User: The target is a response regulator.

Target sequence: MCKTLMIDDNPIEHLIMQKLFDHYEVFEDTAHTLDGSTIISFLEENHQDLSVLPDVIFLDLHMPYSGWQFLTDLEHLMPSLHKQPDVFIVSSSIDYRDKQRANEFSAVKGFISKPLPKQKLDEIVGIYLPNKIMAN

Starting minibinder sequence: MYFVVIPVDVKKYPSKFKFLEGESKKELLKKAVKEIKKIIKEKEEKGYKVEPESKAWLGPLTPNGTIEYVLTFNKETGKSKVEKQN

The two are predicted to dock like this:
């Protein structure tokens, strides 16, 4: 099973993403938060527990506790985690420099412009749920 | 169409949000308050201290995609209010 987590300070983005996941019947049990700093605390407290550590994180950049700060803090935790999450940045940013900066973090596996397109969701599903055929 | 987004307490433990939909604003507001009260009861039964006010985002899905309202429920007064956002 793939444990997924979404970090975004805007409640409507969570609704949009969950409707997308529910429509295609993938990642339906995604955990959500409005504040990435709570996830850093969670990872520190549960760093050895494979049953609760996320496999995939969908991360917004522009938040009070920024996505960049989250990635920095995550990178410091990575050596202690018994399971390493893959991060997909989902952002409204079109700045080429943000995409370059994202590549400096080993956890980052993709940089996706909002809204998450079906094609990109299909690619991600193919990696983490290889036996899943997306609905519709 | 109206919808409500209700964050569940995620301080130390990420959890699902509650998402509600409906065609009647009045009926959806009643469901939202009922769901908030249920969440408060569940947290208090587990020994968590719950803040007096709980928030949810209530909106029609407008053509421009904005959430128009915030629903606030106060457990100490038992009152709720709906305020326009922006």
């Amino acid at each position: 099973m793939c444990k997924t987590l979404m970090i975004d300070d805007n409640p409507i983005e969570h609704l949009i993403m969950q409707k997308l996941f529910d429509h295609y019947e993938v990642f339906e049990d995604t955990a959500h938060t409005l504040d990435g700093s709570t996830i850093i605390s969670f990872l520190e407290e549960n760093h050895q527990d494979l049953s609760v550590l996320p496999d995939v994180i969908f991360l917004d950049l522009h938040m009070p506790y920024s996505g960049w700060q989250f990635l920095t803090d995550l990178e410091h935790l990575m050596p202690s985690l018994h399971k390493q999450p893959d991060v997909f940045i989902v952002s409204s940013s079109i700045d080429y420099r943000d995409k370059q900066r994202a590549n400096e973090f080993s956890a980052v596996k993709g940089f996706i412009s909002k809204p998450l397109p079906k094609q990109k969701l299909d690619e991600i599903v193919g990696i983490y749920l290889p036996n899943k055929i997306m609905a519709n | 169409m109206y919808f409500v987004v209700i964050p569940v307490d995620v301080k130390k433990y990420p959890s699902k949000f509650k998402f509600l939909e409906g065609e009647s604003k009045k009926e959806l507001l009643k469901k939202a308050v009922k769901e908030i009260k249920k969440i408060i009861k569940e947290k208090e039964e587990k020994g968590y201290k719950v803040e007096p006010e709980s928030k949810a985002w209530l909106g029609p899905l407008t053509p421009n995609g904005t959430i128009e309202y915030v629903l606030t429920f106060n457990k100490e007064t038992g009152k709720s209010k709906v305020e326009k956002q922006n």

All structures and changes in binding here are predicted, not measured.

The first trial is F19->I. Binder F19, on the second strand, rests against target H14, L15 and Q18. Does predicted binding go up, go down or stay flat?

Expert: Down. The variant has no reliable placement on the target. Isoleucine probably cannot cover this stretch of helix as a flat ring does.

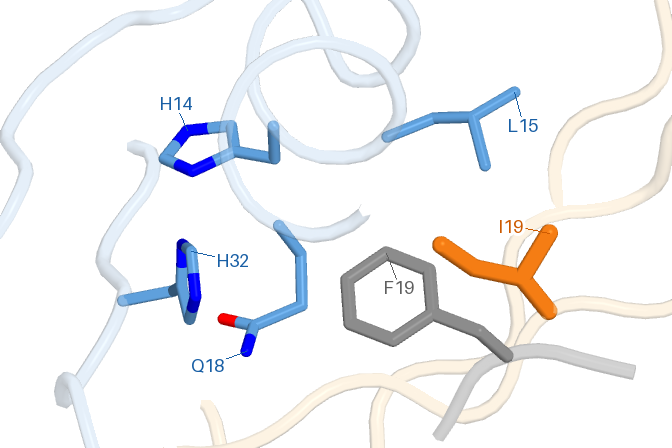
F19->I, with the old side chain gray, the new one orange, and target H14, L15, Q18 and H32 blue. Only one of the repeated predictions is pictured each time, with dashes for its possible hydrogen bonds; the text goes by what most predictions agree on, which may be fewer bonds.

User: P14->L/G65->F alters two loops. Binder P14 nestles among target L5, A31, I39 and F42, while binder G65 has no steady partner. Is this a stronger or weaker predicted binder than the parent sequence?

Expert: A weaker one, with no dependable modelled complex. Leucine may fit the proline's site poorly, but the effects of the two replacements cannot be separated.

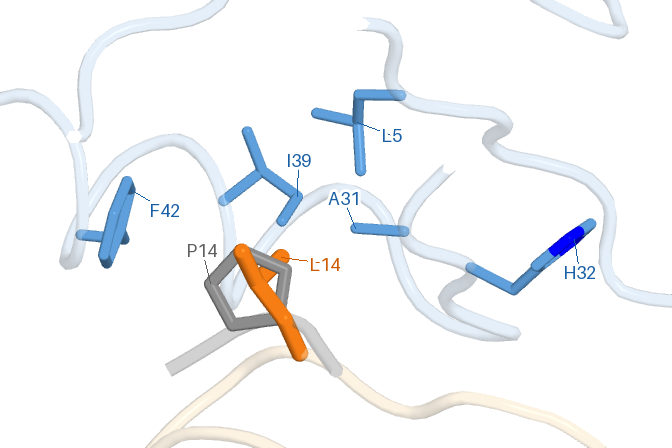
P14->L beside target L5, A31, I39 and F42.

User: How does P14->S alone, at that same hydrophobic patch, alter recognition of the target?

Expert: Predicted recognition worsens, and the binder's position becomes uncertain. Serine likely gives up both proline's nonpolar contact and its restraint on the loop.

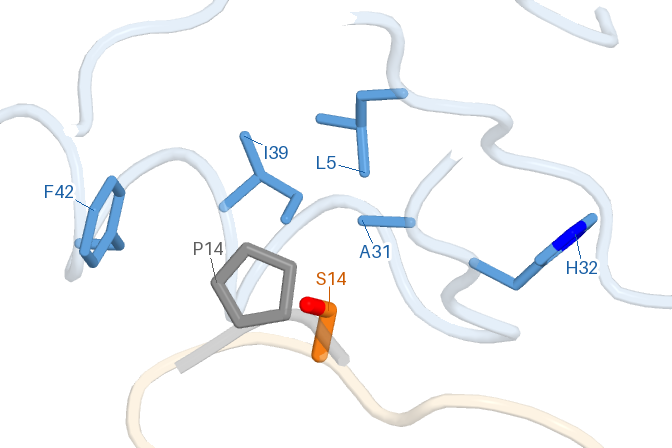
P14->S beside target L5, A31, I39 and F42.

User: In that loop, binder K12 forms a salt bridge with target E45, and binder Y13 leans on target F42. Is K12->R/Y13->R favourable for binding?

Expert: Yes, it is predicted to be favourable, and both replacements enter the parent sequence. Binder R12 meets target T38 in this model, while R13 keeps the contact with target F42. Arginine's long chain may offer packing while its charge stays exposed, though neither replacement can be credited alone.

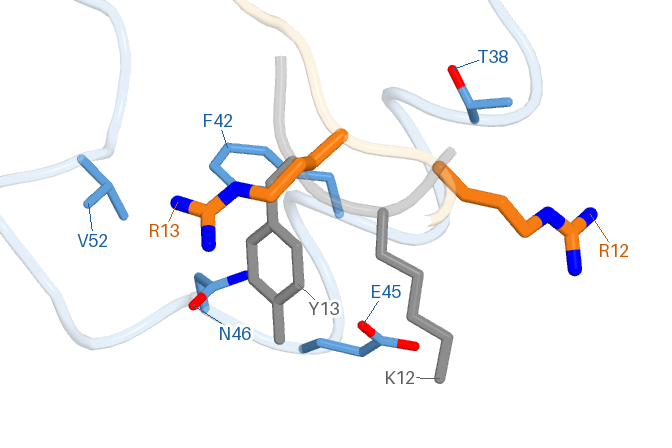
K12->R/Y13->R near target T38, F42, E45 and N46.

User: F19->S replaces the binder ring lying on target H14, L15 and Q18. Is binding up, down or flat?

Expert: Sharply down in the prediction, with no trustworthy docking. Serine offers even less nonpolar surface than isoleucine, and both results suggest this site needs a broad side chain.

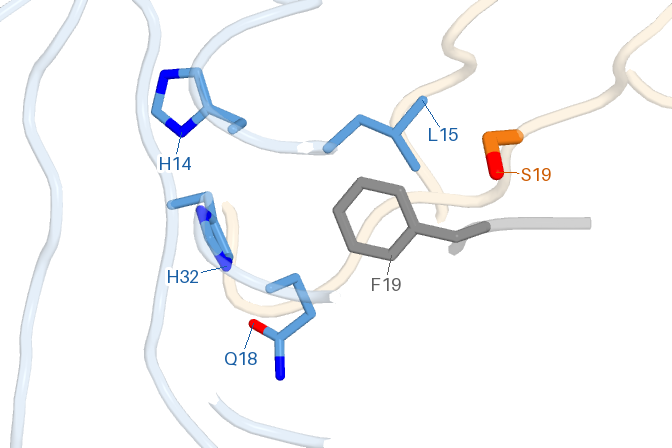
F19->S beside target H14, L15 and Q18.

User: Binder F17, also on the second strand, touches target H14, H32, T33 and L34. Does F17->Q make a stronger or weaker binder?

Expert: A much weaker predicted binder. Its contacts cannot be assigned reliably, but flexible, polar glutamine is probably a poor substitute for a ring packed among histidines and a leucine.

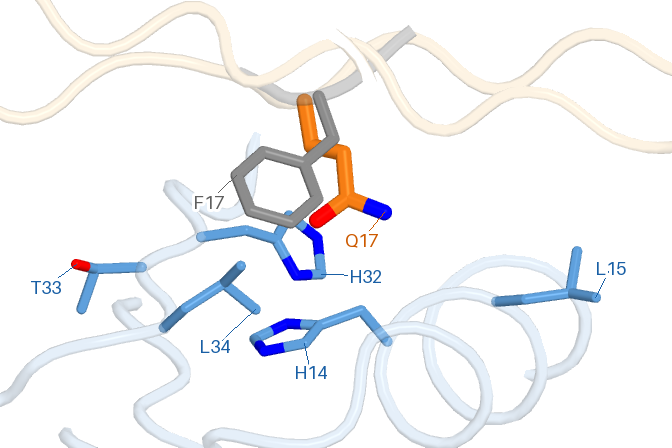
F17->Q among target H14, H32, T33 and L34.

User: Binder K79, on the fifth strand, has no lasting contact with the target. How does K79->E alter recognition?

Expert: Predicted recognition is essentially unchanged. Glutamate finds no partner either, which likely explains why reversing the charge matters little. The parent sequence keeps K79.

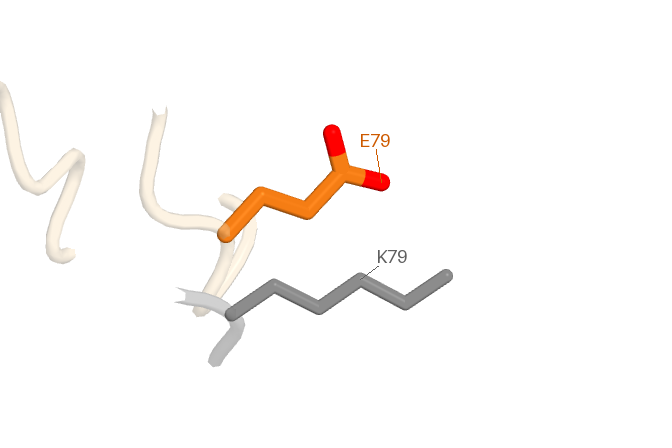
K79->E, with no target residue near enough to draw.

User: Binder W57, on the third strand, sits against target P11 and L34. Is W57->F a favourable change?

Expert: Yes, the prediction is favourable, and it is carried forward. Phenylalanine touches the same residues, so the contacts alone do not explain the gain. The smaller ring may fit more comfortably.

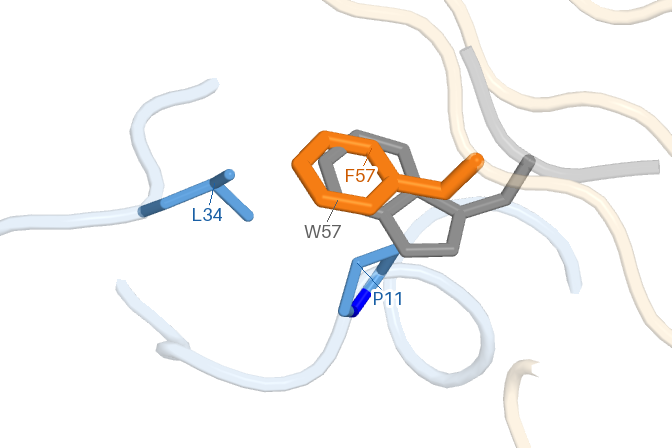
W57->F next to target P11 and L34.

User: P14->I changes the binder proline held by target L5, A31, I39 and F42. Up, down or flat?

Expert: Predicted binding is far down, and no convincing complex emerges. Hydrophobicity alone seems insufficient here, which points to proline's compact shape or its fixed backbone geometry.

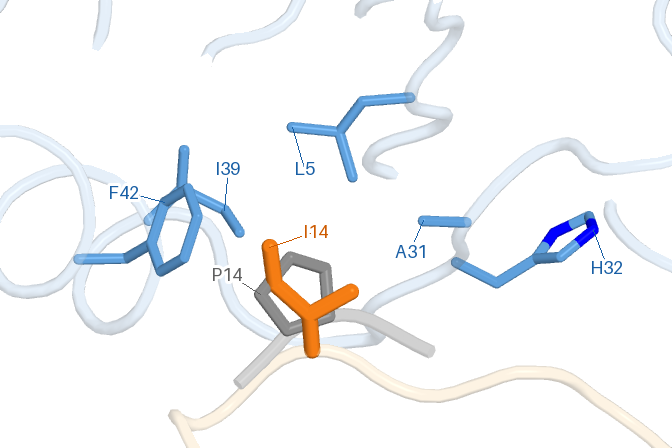
P14->I beside target L5, A31, I39 and F42.

User: In the current parent sequence, loop residue G65 just grazes target I12. Is the G65->P variant stronger or weaker?

Expert: A much stronger predicted binder, and it becomes the parent sequence. Binder P65 now packs against target I12, and binder I67 gains a contact there too. Proline plausibly adds nonpolar surface while stiffening the loop in a useful shape.

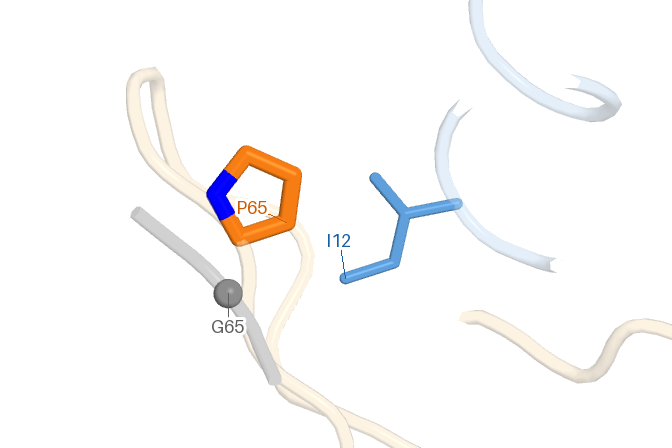
G65->P next to target I12.

User: Binder V5, on the first strand, touches target P11. What does V5->W do to recognition?

Expert: Modelled recognition worsens greatly. Tryptophan contacts target P11 and H14 and hydrogen-bonds to the P11 backbone. However, binder P7 loses target L34, and binder F17 loses target T33 and L34. The bulky ring seems to pry its neighbours away.

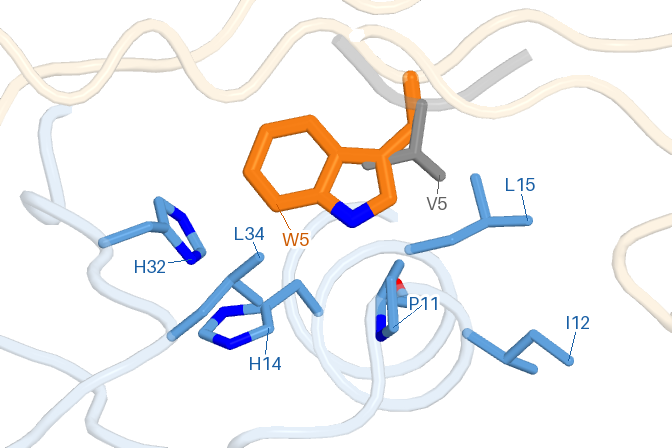
V5->W near target P11, H14 and L34.

User: On the same strand, binder F3 rests on target L15. Is F3->M favourable?

Expert: No, it is predicted to be highly unfavourable. Methionine reaches target I12 and L15, and binder P65 picks up target I16, so the contacts do not account for the drop. A rigid ring may pack better here than a flexible chain.

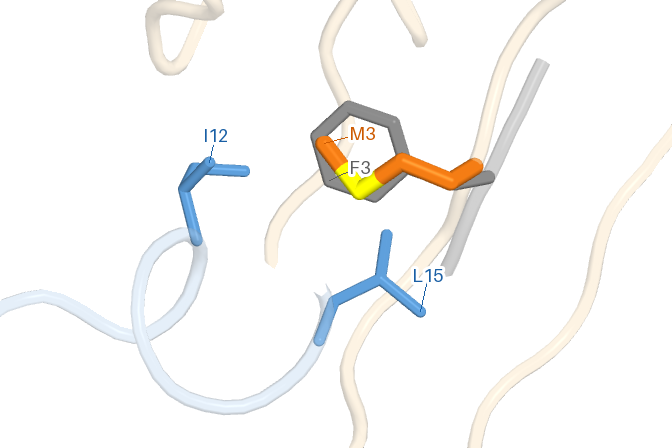
F3->M beside target I12 and L15.

User: Binder D9, in a loop, only brushes target H32 and T33. Does D9->P send binding up or down, or leave it flat?

Expert: Up, by prediction, and the replacement is kept. P9 makes no steady target contact, so the benefit may come from bracing the binder loop or removing a charge near the interface.

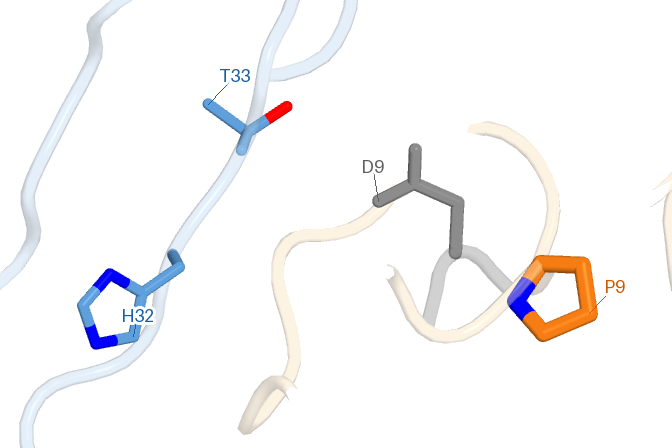
D9->P near target H32 and T33.

User: Binder K43, in the first helix, does not engage the target. Does K43->L give a stronger or weaker binder?

Expert: A stronger one in the prediction, so it joins the parent sequence. Leucine also stays off the target. Elsewhere, binder R12 gains target S41, while binder K16 loses its salt bridge to target D29, and binder F17 and F57 lose target T33 and L34, respectively. These shifts do not clearly explain the gain; leucine may stabilise the binder's own fold.

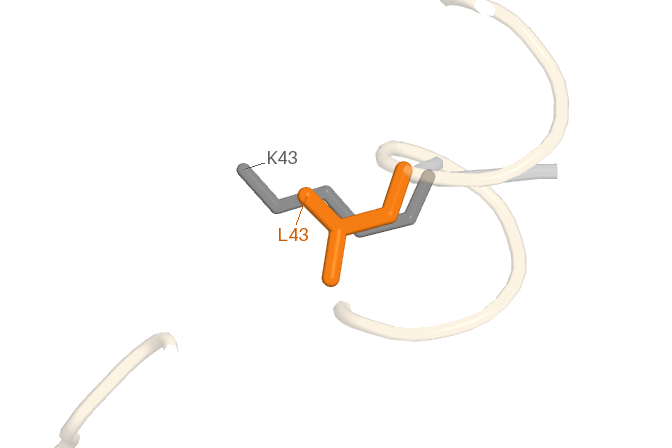
K43->L, with no target residue near enough to draw.

User: P14->D puts a charge where the binder proline meets target L5, A31, I39 and F42. How does recognition change?

Expert: Predicted recognition worsens severely. Of those partners, aspartate keeps only A31. Binder R12 also loses target S41, although binder F17 regains target T33. A carboxylate is probably costly to bury here and, like the other substitutes, lacks proline's ring.

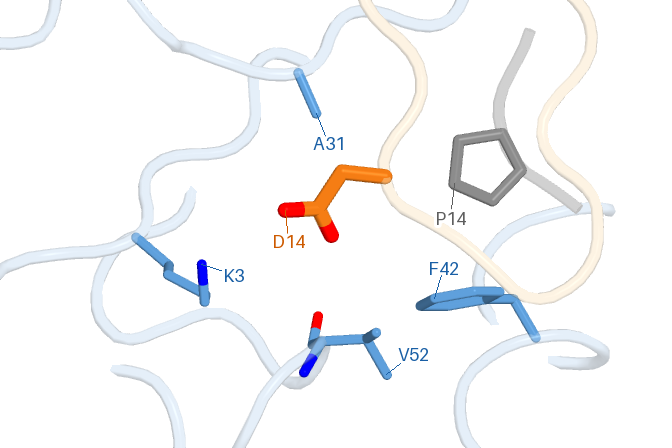
P14->D, with the old binder overlaid on the new pose, near target K3, A31, F42 and V52.

User: In the parent sequence, F17 contacts target H14, H32 and L34. Is F17->L favourable?

Expert: No, the prediction is unfavourable. Leucine retains target H14 and H32 but misses L34. Together with the glutamine result, this suggests that the site needs the ring's reach and flat face.

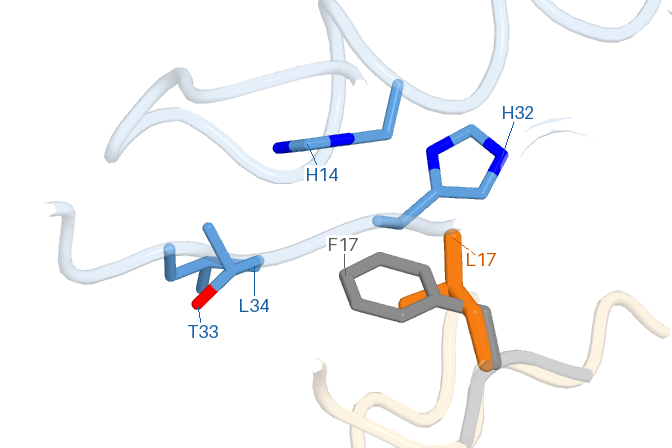
F17->L among target H14, H32, T33 and L34.

User: Which design is best overall, and what does this target want from a binder?

Expert: The best carries D9->P/K12->R/Y13->R/K43->L/W57->F/G65->P. It is predicted to bind far better than the starting sequence, with a confidently modelled interface.

Final sequence: MYFVVIPVPVKRRPSKFKFLEGESKKELLKKAVKEIKKIIKELEEKGYKVEPESKAFLGPLTPNPTIEYVLTFNKETGKSKVEKQN

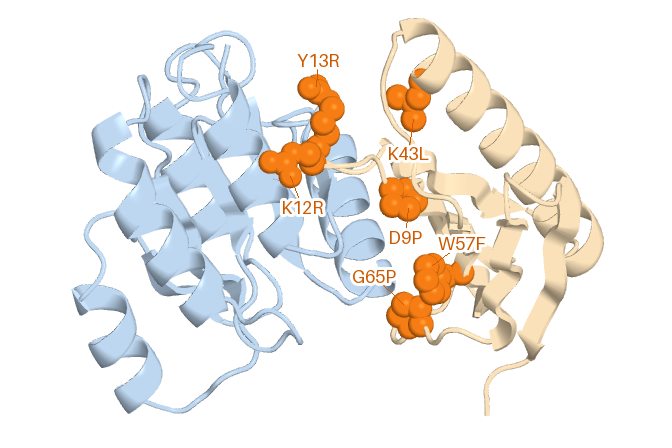
The whole final complex, with the target pale blue, the binder pale orange, and side chains that differ from the start as orange spheres.

The predictions favour closely fitted rings at the centre of the interface. Binder F3 covers target I12 and L15, binder F17 spans target H14, H32 and L34, and binder F19 lies on target H14, L15 and Q18. Binder P14 occupies the patch formed by target L5, A31, I39 and F42, where proline outperforms every alternative tried.

Around target P11, moderate size is preferred, with valine at binder position 5 and phenylalanine at 57 both beating tryptophan. Target I12 is well served by a nonpolar binder loop bearing P65 and I67.

The arginine pair at binder positions 12 and 13 is favoured beside target S41, F42 and E45, with R12 forming a salt bridge to E45 in the final model. Binder S15 makes a backbone hydrogen bond with target H32, and binder E21 pairs with target K19, though no trial tests either. Binder P9 and L43 appear to help indirectly.

The predictions argue against replacing the central phenylalanines with non-aromatic side chains, giving up P14, or adding bulk that wins a local contact at its neighbours' expense.